A nanobody against a Prunus TF-B3 domain-containing protein

The starting design was a 120-residue nanobody modelled against the strands and nearby loops of a TF-B3 domain-containing protein from Prunus, possibly a single domain of it. All structures were predicted, and each verdict on binding came from assessing the modelled interface rather than from measurement.

Target sequence: MELAHGVKKVITATDVGRLVVTRKILAVLPPVNPGNAISINVFDSLTDRVYVFQLAGRRGRYLKPVLQSRGWKRFVNDKGIAVGDVVWFWEEENPTYQTQYRITVFKPNLFPGHPDLHGV

Starting nanobody: QVQLQESGGGLVQAGGSLRLSCAASGSISSINIMGWYRQAPGKQRELVAAIASDGTINYANSVKGRFTISRDNAANTVYLQMNSLKPEDTAVYYCNVKNFSEELGVYEYWGQGTQVTVSS

Structure prediction before any mutation:
């Protein structure tokens, strides 16, 4: 049994284009300086696919990095990410796929028994 | 704090069927992924099928159309119905549960595995 500090984020309209990294998500990501970008390899927990996201630092009024690039857009398309979906992100070393992070999407509006119980 | 009990493995002729069950006891979060992995001798462990608490399902390409994953949330049990079995399905099958909690983080649990052997 392995314990990992997972963090969640509810997807906004901005996040569909590029994921704004919250303080909680930043705490489990490598540091990135403003104006710099690094690639991270992220393993999807439901499909076992590897995605490469660009973690990009920004300077200005808000020092929140983003996860962006073709890798993020591919992930959004593959998962059908919509506003209100919930993303979980955590550290997990996987030497087989050479990834250090995991990501998972949950779709709270797909409850099988009660489709009308989604939030307002 | 989760224990997984697999059952249903065994020896079966090619073309036959088996149903695997995995009962989870202990503290299962309401947000989780239950799934089956397999490992054949000399090969890497691979995802077979996964079902999330939101009802989303994924199958490995090699088992699509032959295997069906399902879950009983009241019993905290995940099933794998394996039809049209082939000798290449021979492996140890492992139950896996990932719990997602903002308070506690992400926890992953593995069963001891159950042997499935498909003879020609």
């Amino acid at each position: 049994m392995e314990l990992a500090h997972g963090v969640k984020k509810v997807i906004t309209a901005t996040d569909v284009g590029r994921l704004v990294v919250t303080r909680k998500i930043l705490a489990v990501l490598p540091p990135v300086n403003p104006g710099n970008a690094i690639s991270i390899n992220v393993f999807d927990s439901l499909t076992d696919r590897v995605y490469v996201f660009q973690l990009a630092g920004r300077r200005g009024r808000y020092l929140k990095p983003v996860l962006q690039s073709r890798g993020w857009k591919r992930f959004v398309n593959d998962k059908g990410i919509a506003v209100g979906d919930v993303v979980w992100f955590w550290e997990e070393e996987n030497p087989t796929y050479q990834t250090q992070y995991r990501i998972t999407v949950f779709k709270p509006n797909l409850f099988p028994g009660h489709p009308d119980l989604h939030g307002v | 704090q989760v224990q997984l009990q697999e059952s249903g493995g065994g020896l079966v002729q090619a073309g036959g069927s088996l149903r695997l069950s995995c009962a989870a006891s202990g503290s299962i979060s309401s947000i989780n992924i239950m799934g089956w992995y397999r490992q054949a001798p000399g090969k890497q462990r691979e995802l077979v099928a996964a079902i999330a608490s939101d009802g989303t399902i994924n199958y490995a390409n090699s088992v699509k159309g032959r295997f069906t994953i399902s879950r009983d949330n009241a019993a905290n049990t995940v099933y794998l119905q394996m039809n049209s079995l082939k000798p290449e399905d021979t492996a140890v099958y492992y139950c896996n549960v990932k719990n997602f909690s903002e308070e506690l983080g992400v926890y992953e649990y593995w069963g001891q595995g159950t042997q499935v052997t498909v003879s020609s």

Numbering is sequential along each chain, with no antibody scheme. The nanobody's CDR3 lay along the target's N-terminal residues and across target W88 and W90. CDR1 and CDR2 gathered around target F106, while CDR2 and the framework met the target's S45 to D48 loop. Each design below carried nanobody substitutions and was compared with the reference, meaning the best design up to that point.

Design 1. E103S changed a CDR3 glutamate with no steady target contact. Computed binding was essentially unchanged, and the reference stayed. Serine found no partner either, so this position probably mattered little, although framework Y37 gained a hydrogen bond to target D48.

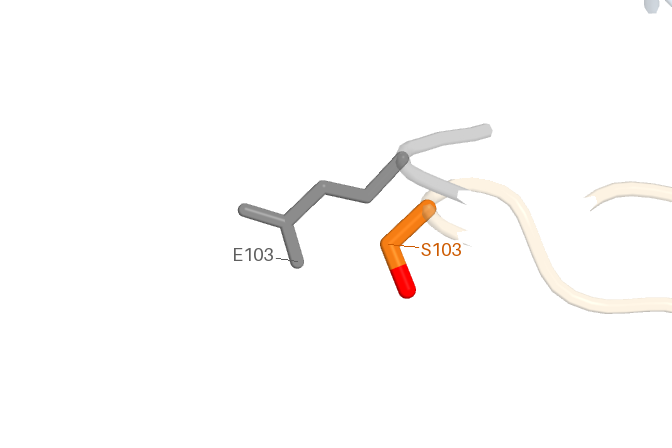
E103S, with no target residue near enough to draw; close-ups show the old side chain gray, the new one orange and target residues blue. Only one of the repeated predictions is pictured each time, with dashes for its possible hydrogen bonds; the text counts only contacts that most of the models share.

Design 2. N58K replaced a CDR2 asparagine that touched target L46 and T47 and hydrogen-bonded to the L46 backbone. The design underperformed in silico and was dropped. Lysine kept only the T47 contact, suggesting that a short amide fitted this loop better than a long, charged chain.

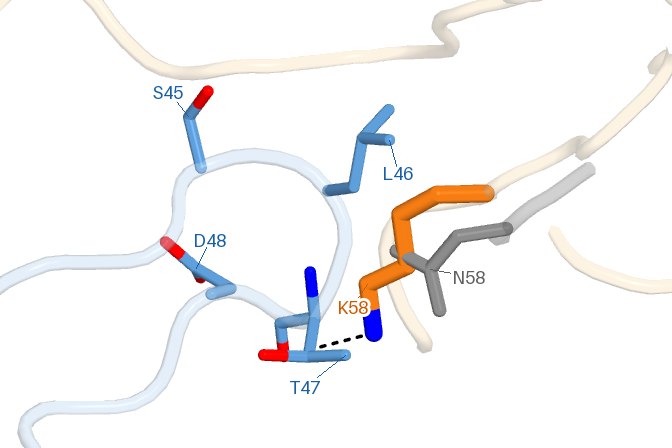
N58K beside target S45, L46, T47 and D48.

Design 3. I33Y and F100L came together. I33 in CDR1 had touched target F106, and F100 in CDR3 had lain against target W88, W90, T104 and F106. Computed binding went down sharply, and both were discarded. No reliable pose emerged. Crowding at 33 or lost aromatic packing at 100 could each have been responsible.

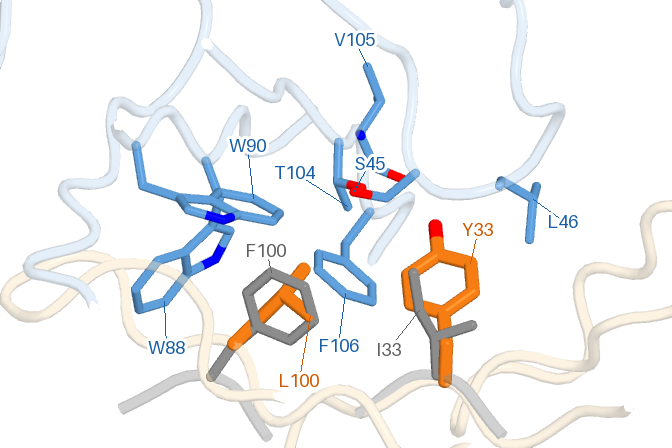
I33Y and F100L laid onto the earlier pose, near target S45, L46, W88, W90 and F106.

Design 4. K98A shortened a CDR3 lysine that touched target S45 and sat near the like charge of target R102. This was a poorer predicted binder, so lysine stayed. The model could not place it with confidence; any relief from repulsion was perhaps outweighed by lost packing.

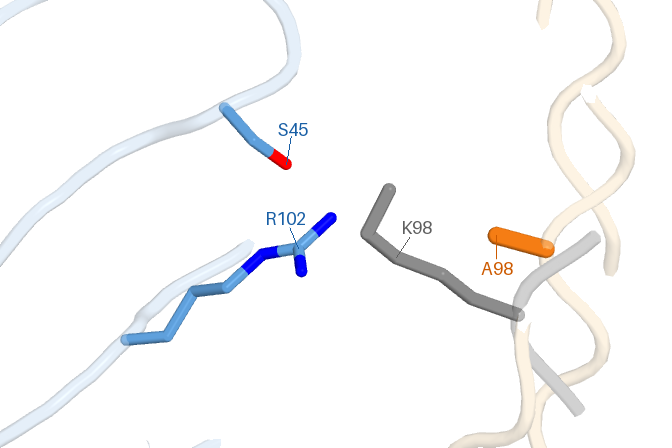
K98A with target S45 and R102.

Design 5. D54Q altered a CDR2 aspartate that contacted target F106 and K107 and hydrogen-bonded to the K107 backbone. Computed binding went down, and the reference stood. Glutamine touched only F106, probably because its longer, neutral side chain could not reproduce that bond.

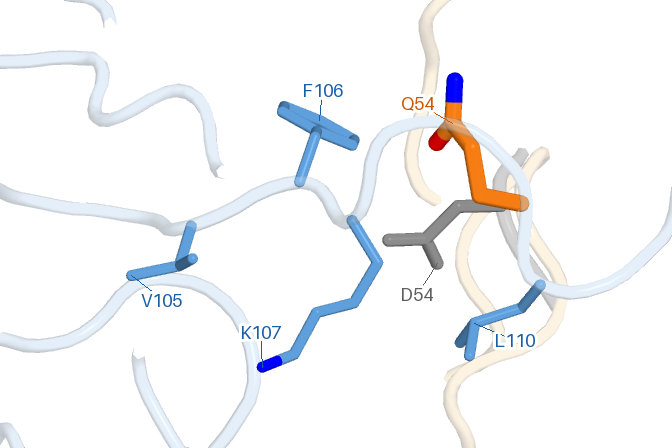
D54Q near target V105, F106, K107 and L110.

Design 6. N58I was paired with V106L. N58 had met target L46 and T47, while V106 in CDR3 touched target W90 and shared a backbone hydrogen bond with target A4. The pair underperformed badly in silico and was dropped. With no dependable pose, the cause was unclear, though isoleucine lacks asparagine's hydrogen-bonding side chain.

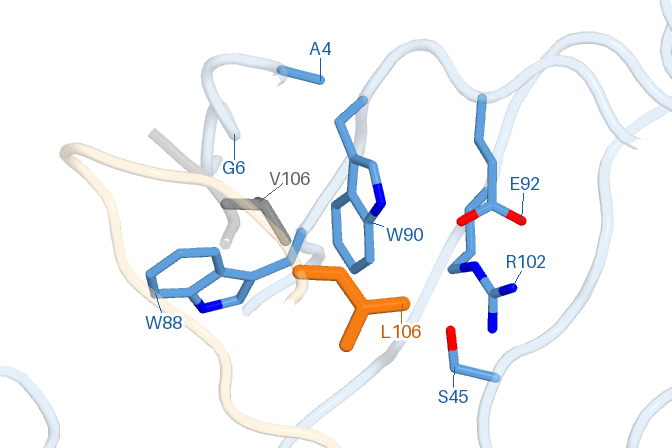
V106L, from the pair with N58I, near target A4, W88 and W90.

Design 7. I31F and G105Y introduced aromatic rings. I31 in CDR1 had touched target F106, and G105 in CDR3 had only grazed target A4 and G6. The result was a better predicted binder and became the reference. F31 kept the F106 contact, and Y105 lay against target L3 and H5. Nanobody L104 gained a backbone hydrogen bond to target G6 and Y37 bonded to target D48, while E102 lost its packing against target K8. Added aromatic surface plausibly helped, but neither substitution was tested alone.

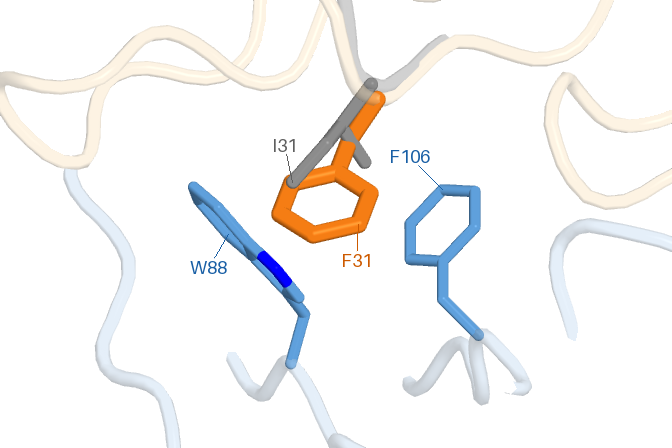
I31F, made together with G105Y, near target W88 and F106.

Design 8. Y109H swapped a CDR3 tyrosine resting against target M1. Computed binding held about level, so the reference was retained. Histidine made the same contact, suggesting that either ring served at the target's chain end.

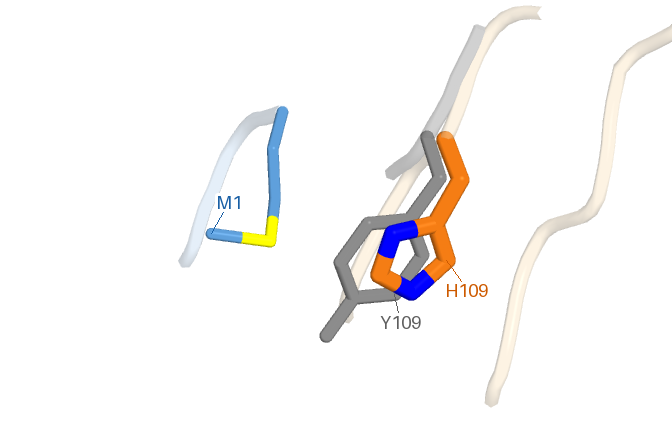
Y109H next to target M1.

Design 9. V106I enlarged the valine that now touched target W88 and W90 and bonded to the A4 backbone. It outperformed the reference in silico and replaced it. The contacts stayed the same, so they did not explain the gain directly. The extra carbon may have filled space beside the tryptophans while preserving the beta-branching that favors an extended backbone.

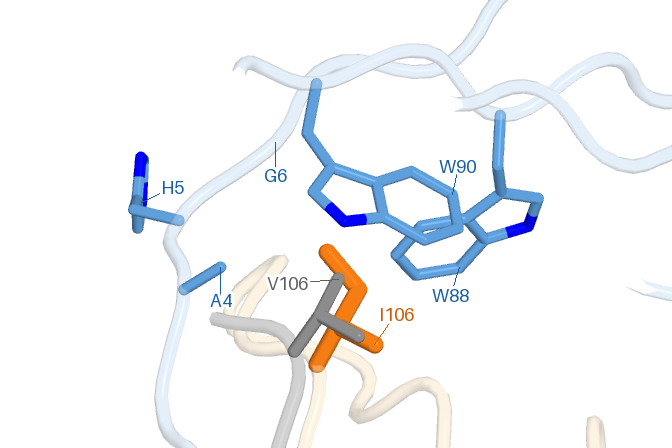
V106I among target A4, H5, G6, W88 and W90.

Design 10. L104G removed a CDR3 side chain that contacted target H5, K8 and W88. Computed binding fell, and leucine was kept. The backbone bond to target G6 survived, but the side-chain packing vanished, which likely explained the loss. In the framework, Q44 gained a hydrogen bond to target T96 and Y37 lost packing against target D48.

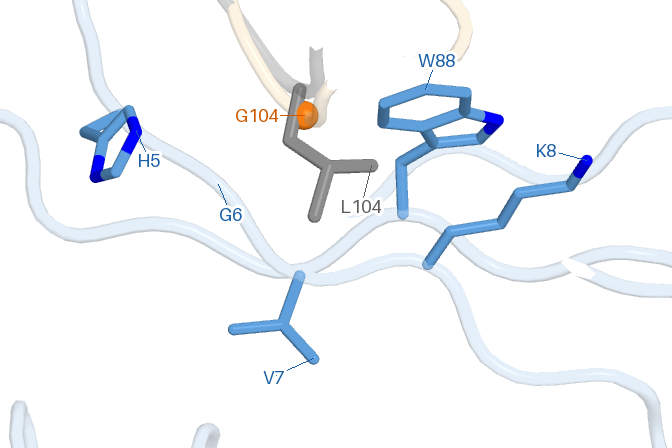
L104G with target H5, G6, V7, K8 and W88.

Design 11. F100L was combined with E108D. F100 had occupied the target's aromatic patch, and E108 in CDR3 shared a backbone hydrogen bond with target E2, close to its like charge. This was a far poorer predicted binder and was set aside. Its placement was uncertain. Sharing F100L with design 3 cast suspicion on losing the ring, without isolating that effect.

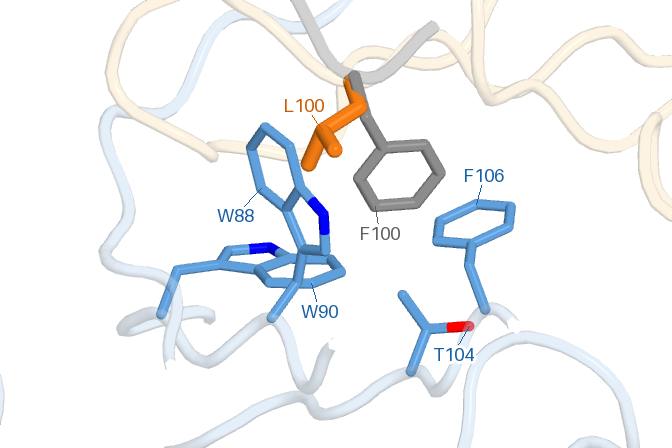
F100L, made with E108D and laid onto the earlier pose, near target W88, W90, T104 and F106.

Design 12. F100N and I106L changed two residues that both touched target W88 and W90. Computed binding dropped steeply, and neither was kept. No trustworthy pose was found. A small polar amide seemed ill suited to this aromatic surface, but the leucine could also have contributed.

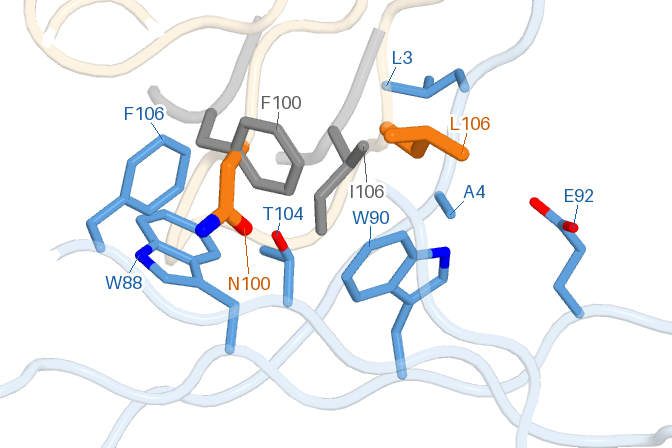
F100N and I106L laid onto the earlier pose, near target A4, W88, W90 and F106.

Design 13. Y105F removed the hydroxyl from the ring lying against target L3 and H5. The design performed about equally in silico, and tyrosine stayed. Phenylalanine touched target E2 and H5, while nanobody Y109 lost target M1. The hydroxyl appeared dispensable.

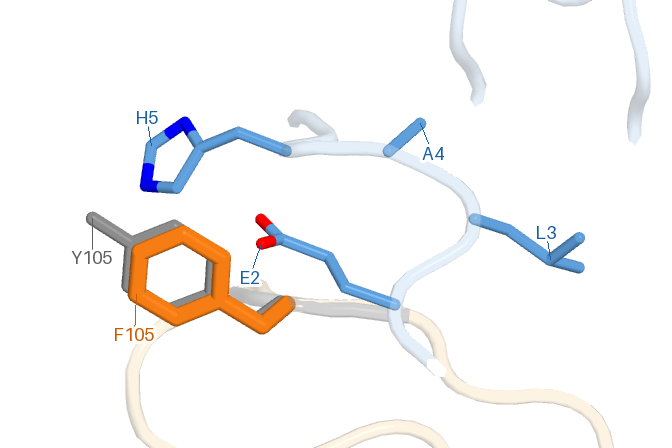
Y105F beside target E2, L3, A4 and H5.

Design 14. I33S put a small polar residue where isoleucine now contacted target S45, L46 and F106. It was a much poorer predicted binder and was discarded. The complex could not be modelled confidently, suggesting that this nonpolar packing between the target's loop and F106 helped seat the nanobody.

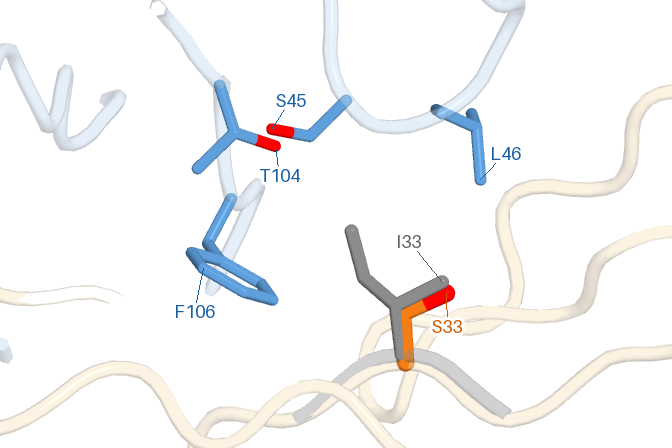
I33S laid onto the earlier pose, near target S45, L46, T104 and F106.

Design 15. E108R reversed the charge of the glutamate that sat near target E2 and bonded to its backbone. Computed binding went up, making this the reference. Arginine kept the backbone bond, lay against E2 and formed salt bridges with target E2 and E92. Turning repulsion into attraction probably outweighed its proximity to target R102. Elsewhere, F31 reached target V86, Y37 lost packing against target D48, and K98 was no longer close to R102.

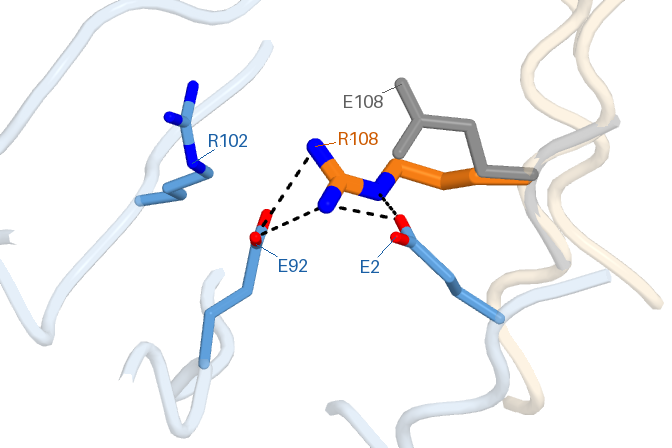
E108R with target E2, E92 and R102.

Design 16. I106L, on its own, moved the branch point of the residue that touched target A4, W88 and W90 and bonded to the A4 backbone. It underperformed in silico, so isoleucine remained. Leucine merely brushed target E2 and L3. Nanobody Y105 took over the A4 bond, and L104 lost target G6, K8 and W88. CDR3 appeared to have slipped along the strand, consistent with a preference for beta-branching at 106.

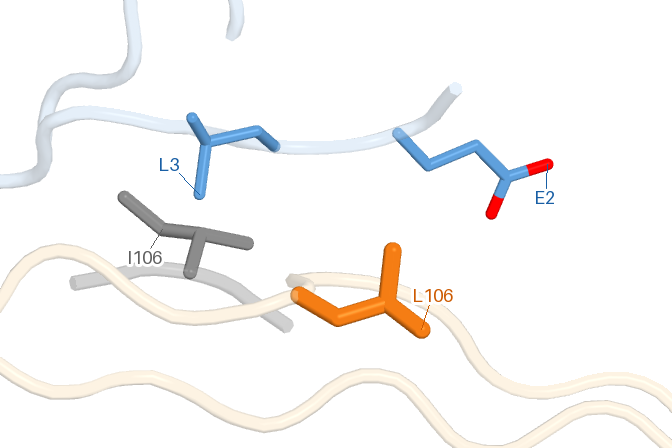
I106L near target E2 and L3, with the old binder laid onto the new pose.

Design 17. I106M put an unbranched chain at the same site against target A4, W88 and W90. Computed binding declined, and the reference held. Methionine retained only W90 and lost the backbone bond, while K98 lost target S45 and L104 lost target H5. Again, a beta-branched residue seemed better at holding CDR3 in place.

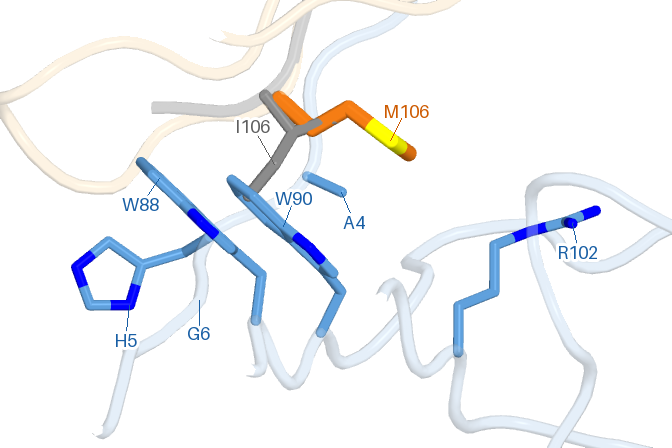
I106M near target A4, W88, W90 and R102.

Design 18. K98R exchanged the lysine touching target S45 for a bulkier residue of the same charge. The design underperformed by a wide margin in silico and was dropped. No convincing pose remained to explain why. Since alanine had also fared worse, the site may have suited lysine's particular size and shape.

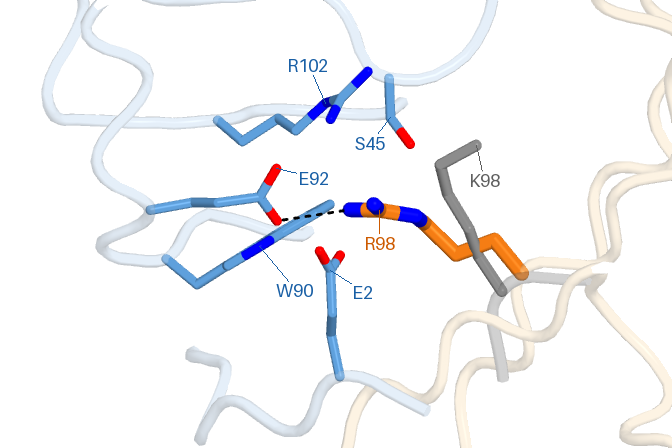
K98R near target E2, S45, W90, E92 and R102.

The best design overall was design 15, carrying I31F, G105Y, V106I and E108R. It was a far better predicted binder than the start, with a confidently modelled interface.

Final nanobody: QVQLQESGGGLVQAGGSLRLSCAASGSISSFNIMGWYRQAPGKQRELVAAIASDGTINYANSVKGRFTISRDNAANTVYLQMNSLKPEDTAVYYCNVKNFSEELYIYRYWGQGTQVTVSS

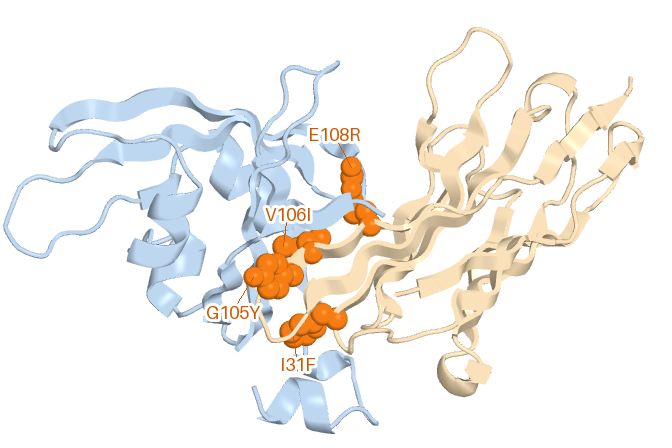
The final complex, with the target pale blue, the nanobody pale orange and side chains differing from the start as orange spheres.

Against this target, the predictions favored a CDR3 whose backbone paired with target E2, A4 and G6. Along it, they preferred leucine at 104, beta-branched isoleucine at 106 against target W88 and W90, and arginine at 108 for target E2 and E92. Aromatic rings at nanobody 31 and 105 helped as a pair. F100 appeared central to covering the target's aromatic patch, although it was only ever changed alongside another residue.

The predictions also favored keeping nonpolar I33, the short polar side chains of D54 and N58, and lysine at 98. Nanobody positions 103 and 109 tolerated the substitutions tried. The things to avoid were stripping side-chain bulk from 33 or 104, lengthening 54 or 58, alanine or arginine at 98, leucine or methionine at 106, a negative charge at 108 and, probably, losing the ring at 100.